Residue replacements in an antibody Fv against a Planococcaceae universal stress protein

The binder covered a stretch of beta strands and the flanking helices on a universal stress protein from Planococcaceae, a surface where charged side chains lay among methionines and aromatic rings. Every structure and binding effect described here was computed, not measured.

Target sequence: MYKKILVAVDGSENSKRAGKHAAHLAAISKDTEVTVVYVSDFDEDSQEKVHDGGQLEFELSRKKKMQSIREQLELNETFYKIEVMHGRPAPVIIEMANEGEFDLVVIGSRGLNPVSKILLGGVSQKVVNHSHCPVLVVK

Starting Fv: VH: EVQLQQSGPELVKPGASVKVSCKASGYTKGSLNMYWVKQNHGESLEWIAYISILTDYTFYNQKFQGKATVTLDKSSSTAFMHLNSLTSEDSAVYYCARSTLNFFFWGQGTLVTVSA VL: QAVVTQESALTTSPGETVTLTCRSSTGAITYGDGANWVQEKPDHLFSGLIGVTRYREPGVPARFSGSLTGDKAVLTITGAQTEDEAIYFCALSFFDHLVFGGGTKLTVL

The two are predicted to dock like this:
């Protein structure tokens, strides 16, 4: 069964369902660990922006952003890690998957702003095409 | 496993600049991030900066913006931290650290002394 | 700013089990917070002990273990030895930056 699962999330409903599927797959074996990657747009998380509420509120907001997937993994007693990366989602996810020796990549079929005319978003399509390991695309 | 070798100690005058290096050797595959850390007077540890090995994205502690600049030369597996406009408050031991998914590897530290 | 809190000092004896704790002002510490433990011996000799809550770093003796208990990250030294006298720092990852605790000075008498 899978030992190392990479799940990419962006807060969309598809990525939440992807997180749920990754958690279910990980629960099959106690030896499975999950790495959650969130790829942040540099402009959204720019350190040049000063929070009016200060650093503590910024840190709390970052912790809360991933709360739903953390709770799902905790509920199943799955060992997991979280990485927040900054950059273009597809290249980052592909590099992590291939360099990190993951057995499975789990992603949503579309991102935050889905185009109704396509079945796969640009990120998921690139990950399927360039990942060295199996990719589970969750609708 | 990764070993981190930092450059030697620096003794400089106020107003000068220093550039601290941190060279990684050994098995570096799976490395994600580099961090720079300050230790004043052998006491508290304070995070200075972060650089992503994958994306070269940098993120600075607000306290060190304008003071520190970090870069990464991937061809030599060497990270650099440049500190400018030094004052006596910058006298400290500076560490680099390199993370993987499971571990943090630390450099041996670089003593910077700012003396008139 | 997030605050990471550790005991300032603890005293133990050789052979005893000692537990060091790490708390966060942002709430309960989870696996996702990436709690790390670092040992400092005299002359700024830093050694990583525990990565990401529970991973014993290479070369670290088996008497060191990391875990989560309640809201806290915990470093346990089972059968403390005199060479374990050191300062122990907890570091939490807030994704792209680190917040350190003040360190716990462990005395082994």
């Amino acid at each position: 069964m899978y030992k190392k699962i990479l799940v990419a999330v962006d807060g969309s409903e598809n990525s939440k369902r992807a997180g749920k599927h990754a958690a279910h797959l990980a629960a099959i074996s106690k030896d499975t660990e999950v790495t959650v990657v969130y790829v942040s747009d540099f402009d959204e998380d720019s350190q040049e922006k000063v929070h009016d509420g200060g650093q503590l509120e910024f840190e709390l907001s970052r912790k809360k952003k991933m709360q739903s997937i953390r709770e799902q993994l905790e509920l199943n007693e799955t060992f997991y890690k979280i990485e927040v990366m900054h950059g273009r989602p597809a290249p980052v996810i592909i590099e992590m998957a291939n360099e990190g020796e993951f057995d499975l990549v789990v992603i949503g079929s579309r991102g935050l702003n889905p185009v109704s005319k396509i079945l796969l978003g640009g990120v998921s399509q690139k990950v399927v095409n360039h990942s060295h390991c199996p990719v589970l695309v969750v609708k | 496993e990764v070993q981190l070798q930092q450059s030697g100690p620096e003794l400089v005058k106020p107003g000068a600049s220093v550039k601290v290096s941190c060279k990684a050797s050994g098995y570096t595959k799976g490395s994600l991030n580099m961090y720079w850390v300050k230790q004043n007077h052998g006491e508290s540890l304070e995070w200075i900066a972060y650089i992503s090995i994958l994306t070269d994205y940098t993120f600075y502690n607000q306290k060190f913006q304008g003071k520190a600049t970090v870069t990464l030369d991937k061809s030599s597996s060497t990270a650099f931290m440049h500190l400018n406009s030094l004052t006596s408050e910058d006298s400290a031991v500076y560490y680099c650290a390199r993370s993987t998914l499971n571990f943090f590897f630390w450099g041996q530290g670089t003593l910077v002394t700012v003396s008139a | 700013q997030a605050v990471v809190t550790q005991e300032s000092a603890l005293t133990t004896s050789p052979g005893e089990t000692v537990t060091l704790t790490c708390r966060s002002s942002t709430g309960a510490i989870t696996y996702g917070d990436g709690a790390n433990w670092v040992q400092e011996k005299p002359d700024h000799l830093f050694s990583g002990l525990i990565g990401v809550t529970r991973y014993r770093e290479p070369g670290v003796p088996a008497r060191f273990s990391g875990s989560l208990t309640g809201d806290k990250a915990v470093l346990t030294i089972t059968g403390a030895q005199t060479e374990d006298e050191a300062i122990y720092f907890c570091a939490l990852s807030f994704f792209d930056h680190l917040v350190f605790g003040g360190g716990t000075k462990l005395t082994v008498l």

Binder residues carry H: or L: for the heavy or light chain and are numbered sequentially along each; target residues have no prefix. Each round was built on and compared with the parent, the best design so far.

Round 1 put tryptophan in place of H:Ser52, lysine in place of L:Thr30, glutamate in place of L:Asp33 and methionine in place of L:Arg54, and the modelled complex appeared far less stable than the parent's. In the parent, L:Asp33 formed a salt bridge with Lys63 and L:Arg54 lay against Phe79, while H:Ser52 and L:Thr30 only grazed the target. The variant could not be placed reliably, so its contacts offered no explanation.

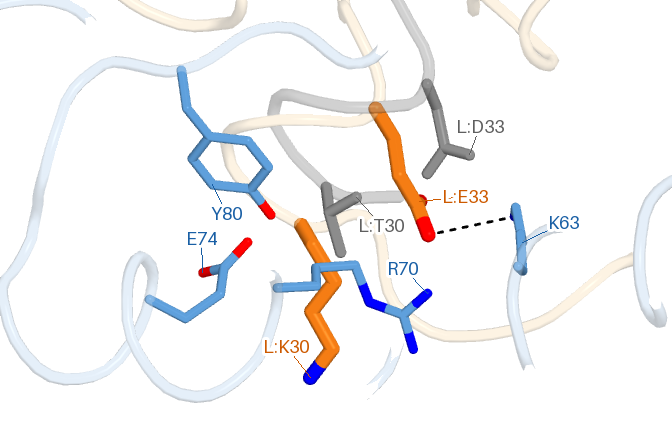
Lysine in place of L:Thr30 and glutamate in place of L:Asp33, with old side chains gray, new ones orange, and target Lys63, Arg70, Glu74 and Tyr80 blue. Each close-up shows one of several predicted models, with close polar atoms joined by dashes; the discussion ignores those that don't recur across predictions.

In round 2, glutamate in place of H:Thr55 and arginine in place of L:Tyr31 left the Fv a much weaker predicted binder. The arginine stayed against Phe79 and Tyr80 and added a salt bridge to Glu74, but the glutamate lost threonine's hydrogen bond to the His86 backbone. A carboxylate cannot donate a hydrogen bond as a hydroxyl can, which may have mattered, though neither replacement was tested alone.

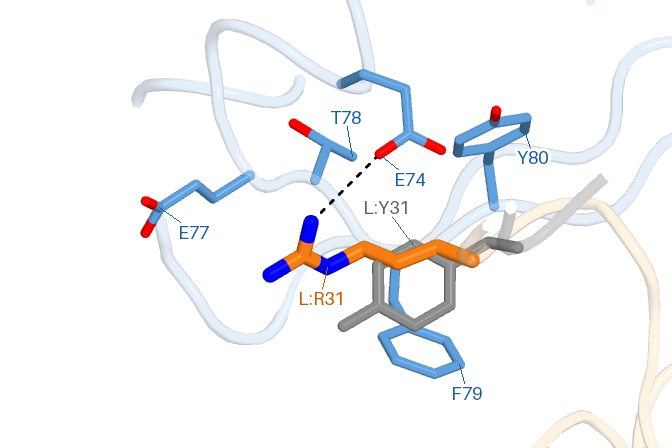
Arginine in place of L:Tyr31, with target Glu74, Glu77, Phe79 and Tyr80.

In round 3, methionine in place of H:Leu54 was predicted to be neutral for binding. The longer side chain kept leucine's contacts with Met85 and Glu95 and also reached Val92. That brought no clear advantage, and the starting design remained the parent.

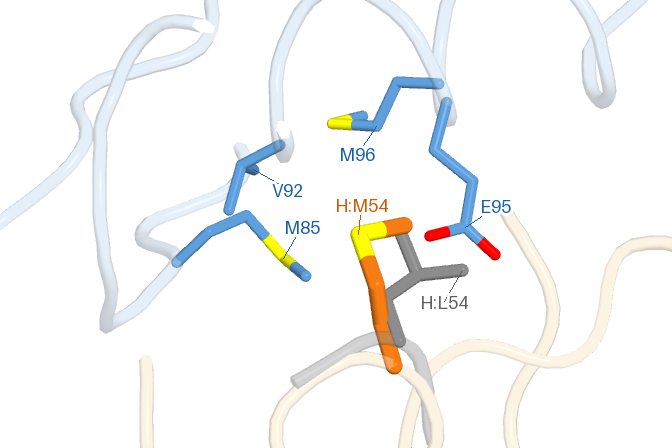
Methionine in place of H:Leu54, with target Met85, Val92, Glu95 and Met96.

The round 4 variant, with tyrosine in place of H:Leu32, alanine in place of H:Tyr50, valine in place of H:Thr58 and asparagine in place of L:Arg54, was expected to bind less avidly than the parent. The new tyrosine touched Met96 as well as Glu83, but the other new residues made no lasting contact, and L:Arg54's packing against Phe79 was gone. The binder shifted, gaining hydrogen bonds to Lys81 and Glu83 that apparently did not compensate.

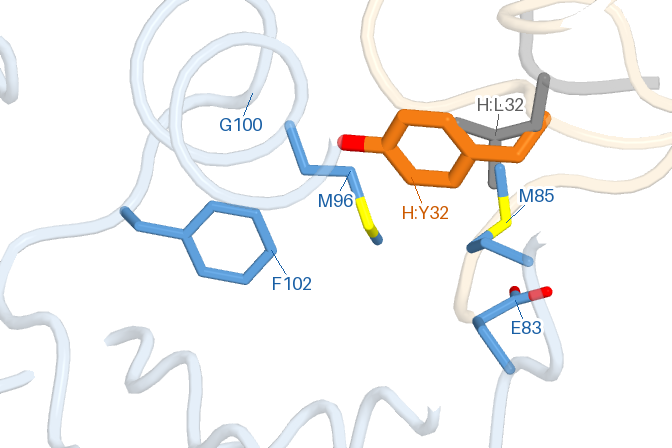
Tyrosine in place of H:Leu32, with target Glu83, Met85 and Met96.

In round 5, the computed effect of threonine in place of H:Leu32 and tyrosine in place of H:Leu54 was a large reduction in binding. Tyrosine met Met85 and Glu95 as leucine had, but the shorter threonine lost hold of Glu83, and H:Leu101 came away from Lys81 and Glu83. Thinner packing over this strand was a plausible cause.

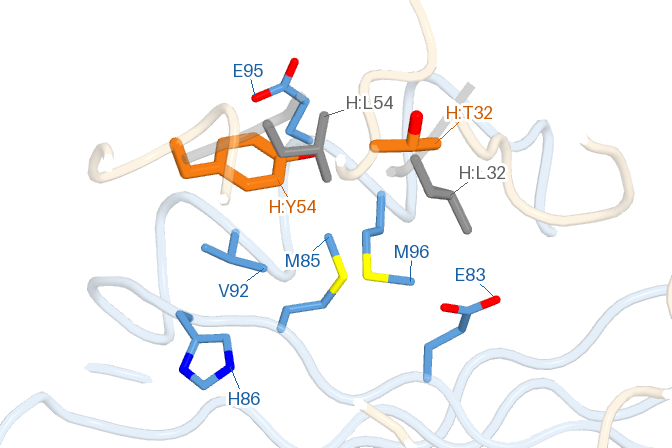
Threonine in place of H:Leu32 and tyrosine in place of H:Leu54, with target Glu83, Met85 and Glu95.

Carrying asparagine in place of L:Gly32, the round 6 complex appeared far less stable than the parent's in the model. Glycine's backbone had hydrogen-bonded to Tyr80, whereas asparagine merely rested against that residue. Having no side chain probably let the first light-chain loop approach the strand closely enough to bond.

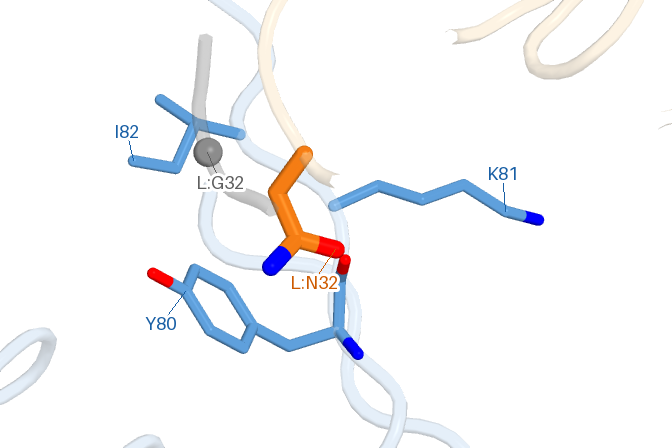
Asparagine in place of L:Gly32, with target Tyr80, Lys81 and Ile82.

In round 7, methionine in place of H:Phe59 left the Fv a predicted binder about as good as the parent. Contact with Gln47 gave way to contact with Glu48 and Gln55, suggesting that the ring was dispensable. The backbone hydrogen bond from H:Tyr60 to Gln47 also vanished, as it had in neutral round 3, so that bond seemed to matter little.

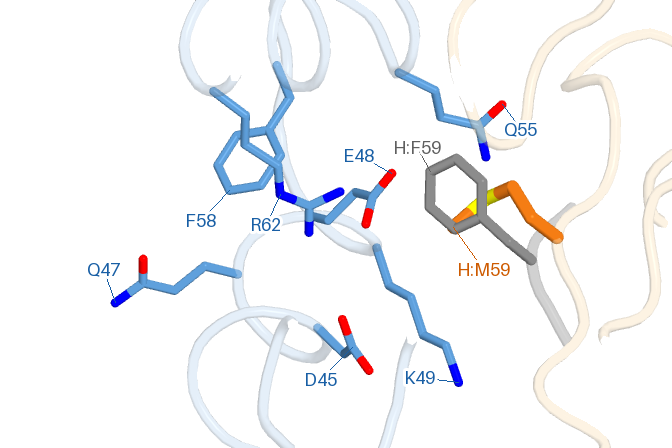
Methionine in place of H:Phe59, with target Gln47, Glu48 and Gln55.

In round 8, isoleucine in place of L:Tyr55 was neutral for computed binding. It gave up tyrosine's hydrogen bond to Glu33 but still leaned on Phe79, so nonpolar contact may have been enough there. The starting design was still the parent.

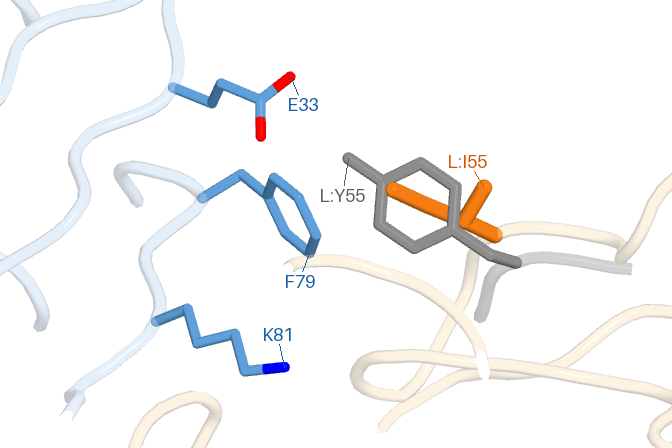
Isoleucine in place of L:Tyr55, with target Glu33, Phe79 and Lys81.

The round 9 variant, with histidine in place of H:Asn33 and glutamate in place of L:Asp96, was expected to bind more avidly and became the parent. Asparagine had only brushed Glu83, whereas the histidine ring settled against Met85. Glutamate kept aspartate's salt bridge to Arg62 and hydrogen bond to His86 and, being a carbon longer, also packed against Val84 and His86. Better coverage of the strand may have outweighed its nearness to the like charges of Glu48 and Glu59 and the loss of H:Thr55's hydrogen bond. The share due to each replacement was unknown.

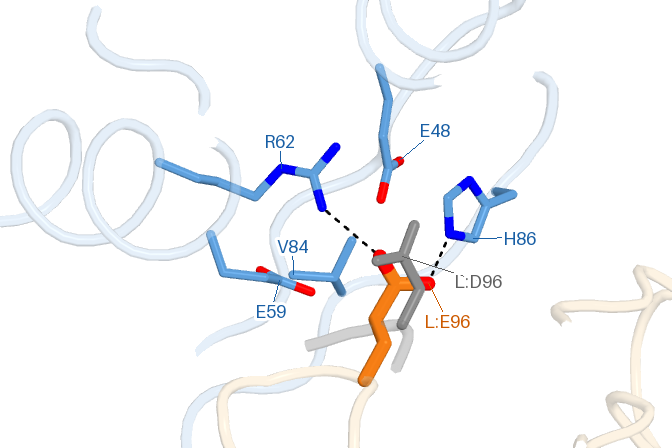
Glutamate in place of L:Asp96, with target Glu48, Glu59, Arg62, Val84 and His86.

Round 10 put arginine in place of H:Ser52, leucine in place of H:Tyr57, asparagine in place of L:Phe95 and phenylalanine in place of L:His97, and the predicted effect was a large reduction in binding. L:Phe95 had lain between helix and strand, against Arg62, Lys63, Met66, Ile82 and Val84; asparagine kept only Val84 of these and hydrogen-bonded to Glu59. L:Phe97 met His86 instead of Glu59, and the new heavy-chain residues scarcely reached the target. The binder moved, and L:Glu96 lost its salt bridge to Arg62. A polar amide in a partly nonpolar site was one possible cause among several.

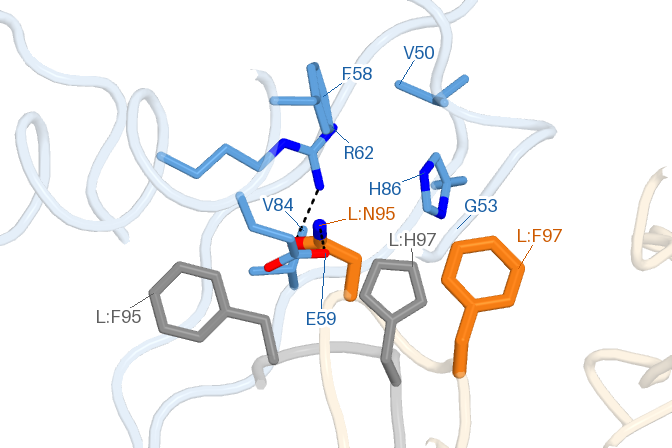
Asparagine in place of L:Phe95 and phenylalanine in place of L:His97, with target Glu59, Arg62, Val84 and His86.

Carrying methionine in place of H:Leu54, the round 11 complex was modelled as more stable, and this variant became the parent. Methionine kept Met85 and Glu95 and exchanged Met96 for Val92. H:Thr55 regained its bond to the His86 backbone, while the first heavy-chain loop lost some contacts. Methionine had the same partners in round 3 without benefit, so the gain presumably depended on the replacements from round 9.

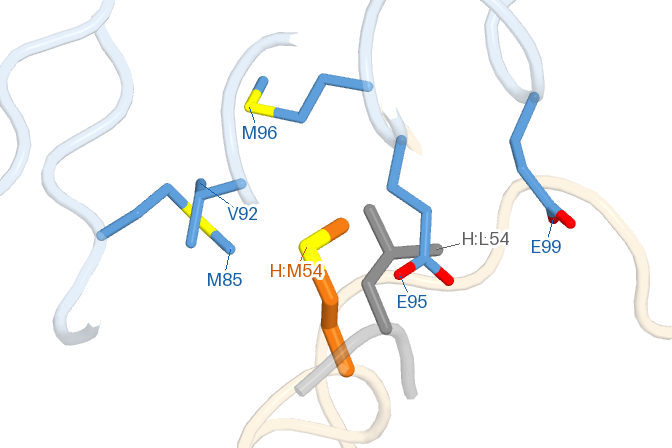
Methionine in place of H:Leu54, with target Met85, Val92, Glu95, Met96 and Glu99.

In round 12, phenylalanine in place of H:Tyr57, aspartate in place of H:Asn102, arginine in place of L:Ser93 and leucine in place of L:Phe95 left the Fv a stronger predicted binder, and all were carried forward. Where serine had made no stable contact, arginine formed a salt bridge with Glu83 and a hydrogen bond to the Ile82 backbone. Aspartate turned a hydrogen bond with Lys81 into a salt bridge, though it sat near the like-charged Glu33. Leucine kept Lys63 and Val84, gained Glu59 and released Met66 and Ile82, while H:Phe57 stayed against His86. Pairing the strand's charges seemed the likeliest explanation, but neither charged replacement was isolated.

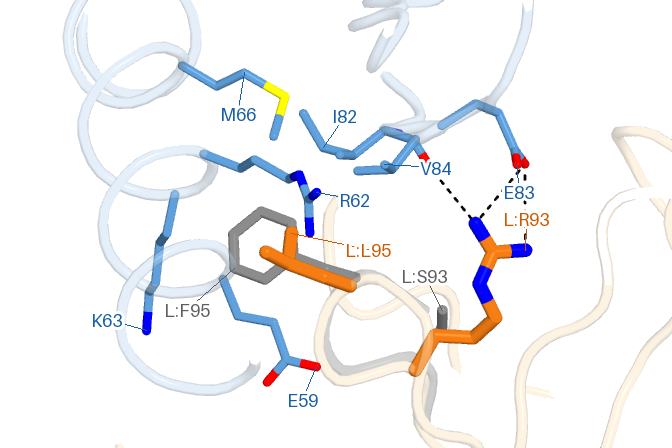
Leucine in place of L:Phe95 and arginine in place of L:Ser93, with target Glu59, Lys63, Ile82, Glu83 and Val84.

In round 13, valine in place of L:Tyr55 was computed to be neutral for binding and was not kept. Like isoleucine earlier, it lost the hydrogen bond to Glu33 and stayed against Phe79, again suggesting that the hydroxyl added little.

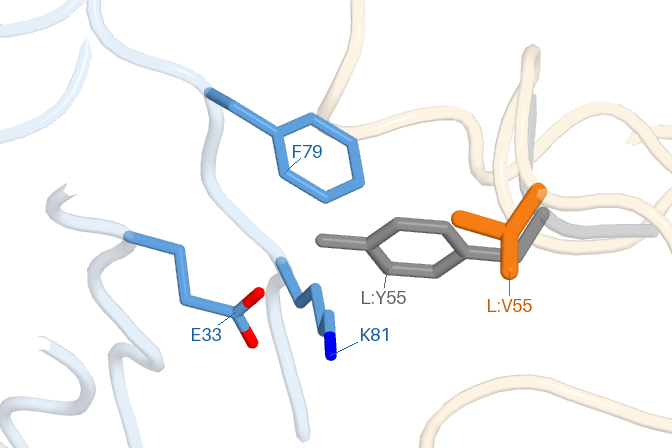
Valine in place of L:Tyr55, with target Glu33, Phe79 and Lys81.

The round 14 variant, with tyrosine in place of H:Phe57, was expected to bind about as well as the parent, which was retained. Either ring rested on His86. This reversal implied that the gain in round 12 had come from among the other three replacements.

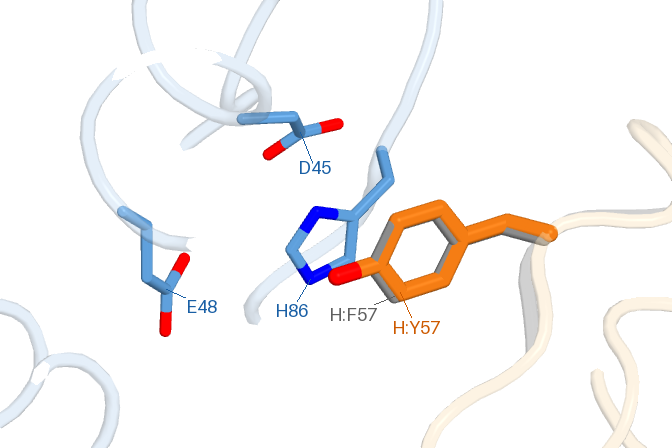
Tyrosine in place of H:Phe57, with target Asp45, Glu48 and His86.

The best design overall was that of round 12, which carried H:His33, H:Met54, H:Phe57, H:Asp102, L:Arg93, L:Leu95 and L:Glu96. It was predicted to bind far better than the start, with a confidently modelled interface.

Final Fv: VH: EVQLQQSGPELVKPGASVKVSCKASGYTKGSLHMYWVKQNHGESLEWIAYISIMTDFTFYNQKFQGKATVTLDKSSSTAFMHLNSLTSEDSAVYYCARSTLDFFFWGQGTLVTVSA VL: QAVVTQESALTTSPGETVTLTCRSSTGAITYGDGANWVQEKPDHLFSGLIGVTRYREPGVPARFSGSLTGDKAVLTITGAQTEDEAIYFCALRFLEHLVFGGGTKLTVL

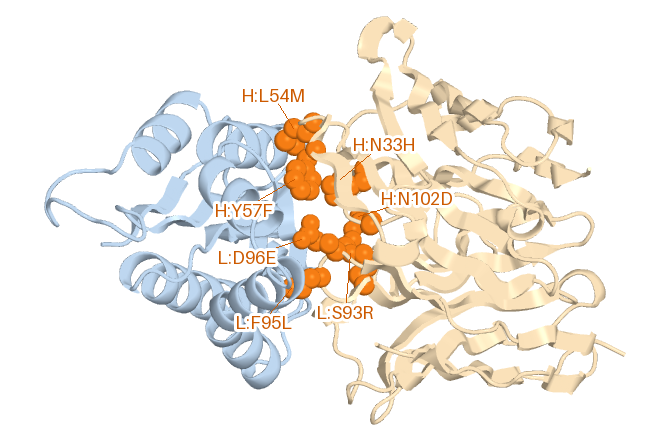
The whole final complex, with the target pale blue, the binder pale orange and side chains that differ from the start as orange spheres.

The predictions favored a binder that matched the target strand from Tyr80 to His86 and its neighboring helices in both charge and shape. That meant an acid at H:102 for Lys81, a long basic side chain at L:93 for Glu83, and an acid at L:96 reaching Arg62 and His86. Packing came from histidine at H:33 and methionine at H:54 over Met85, an aromatic ring at H:57 on His86, and a nonpolar side chain at L:95 on Val84. Most of these preferences were inferred from grouped replacements. H:59 tolerated methionine, and L:55 tolerated smaller nonpolar residues that still reached Phe79.

The clearest thing to avoid was asparagine in place of L:Gly32. Less certainly, since each came with other changes, the predictions disfavored an acid at H:55, a short polar residue at H:32 and a polar one at L:95.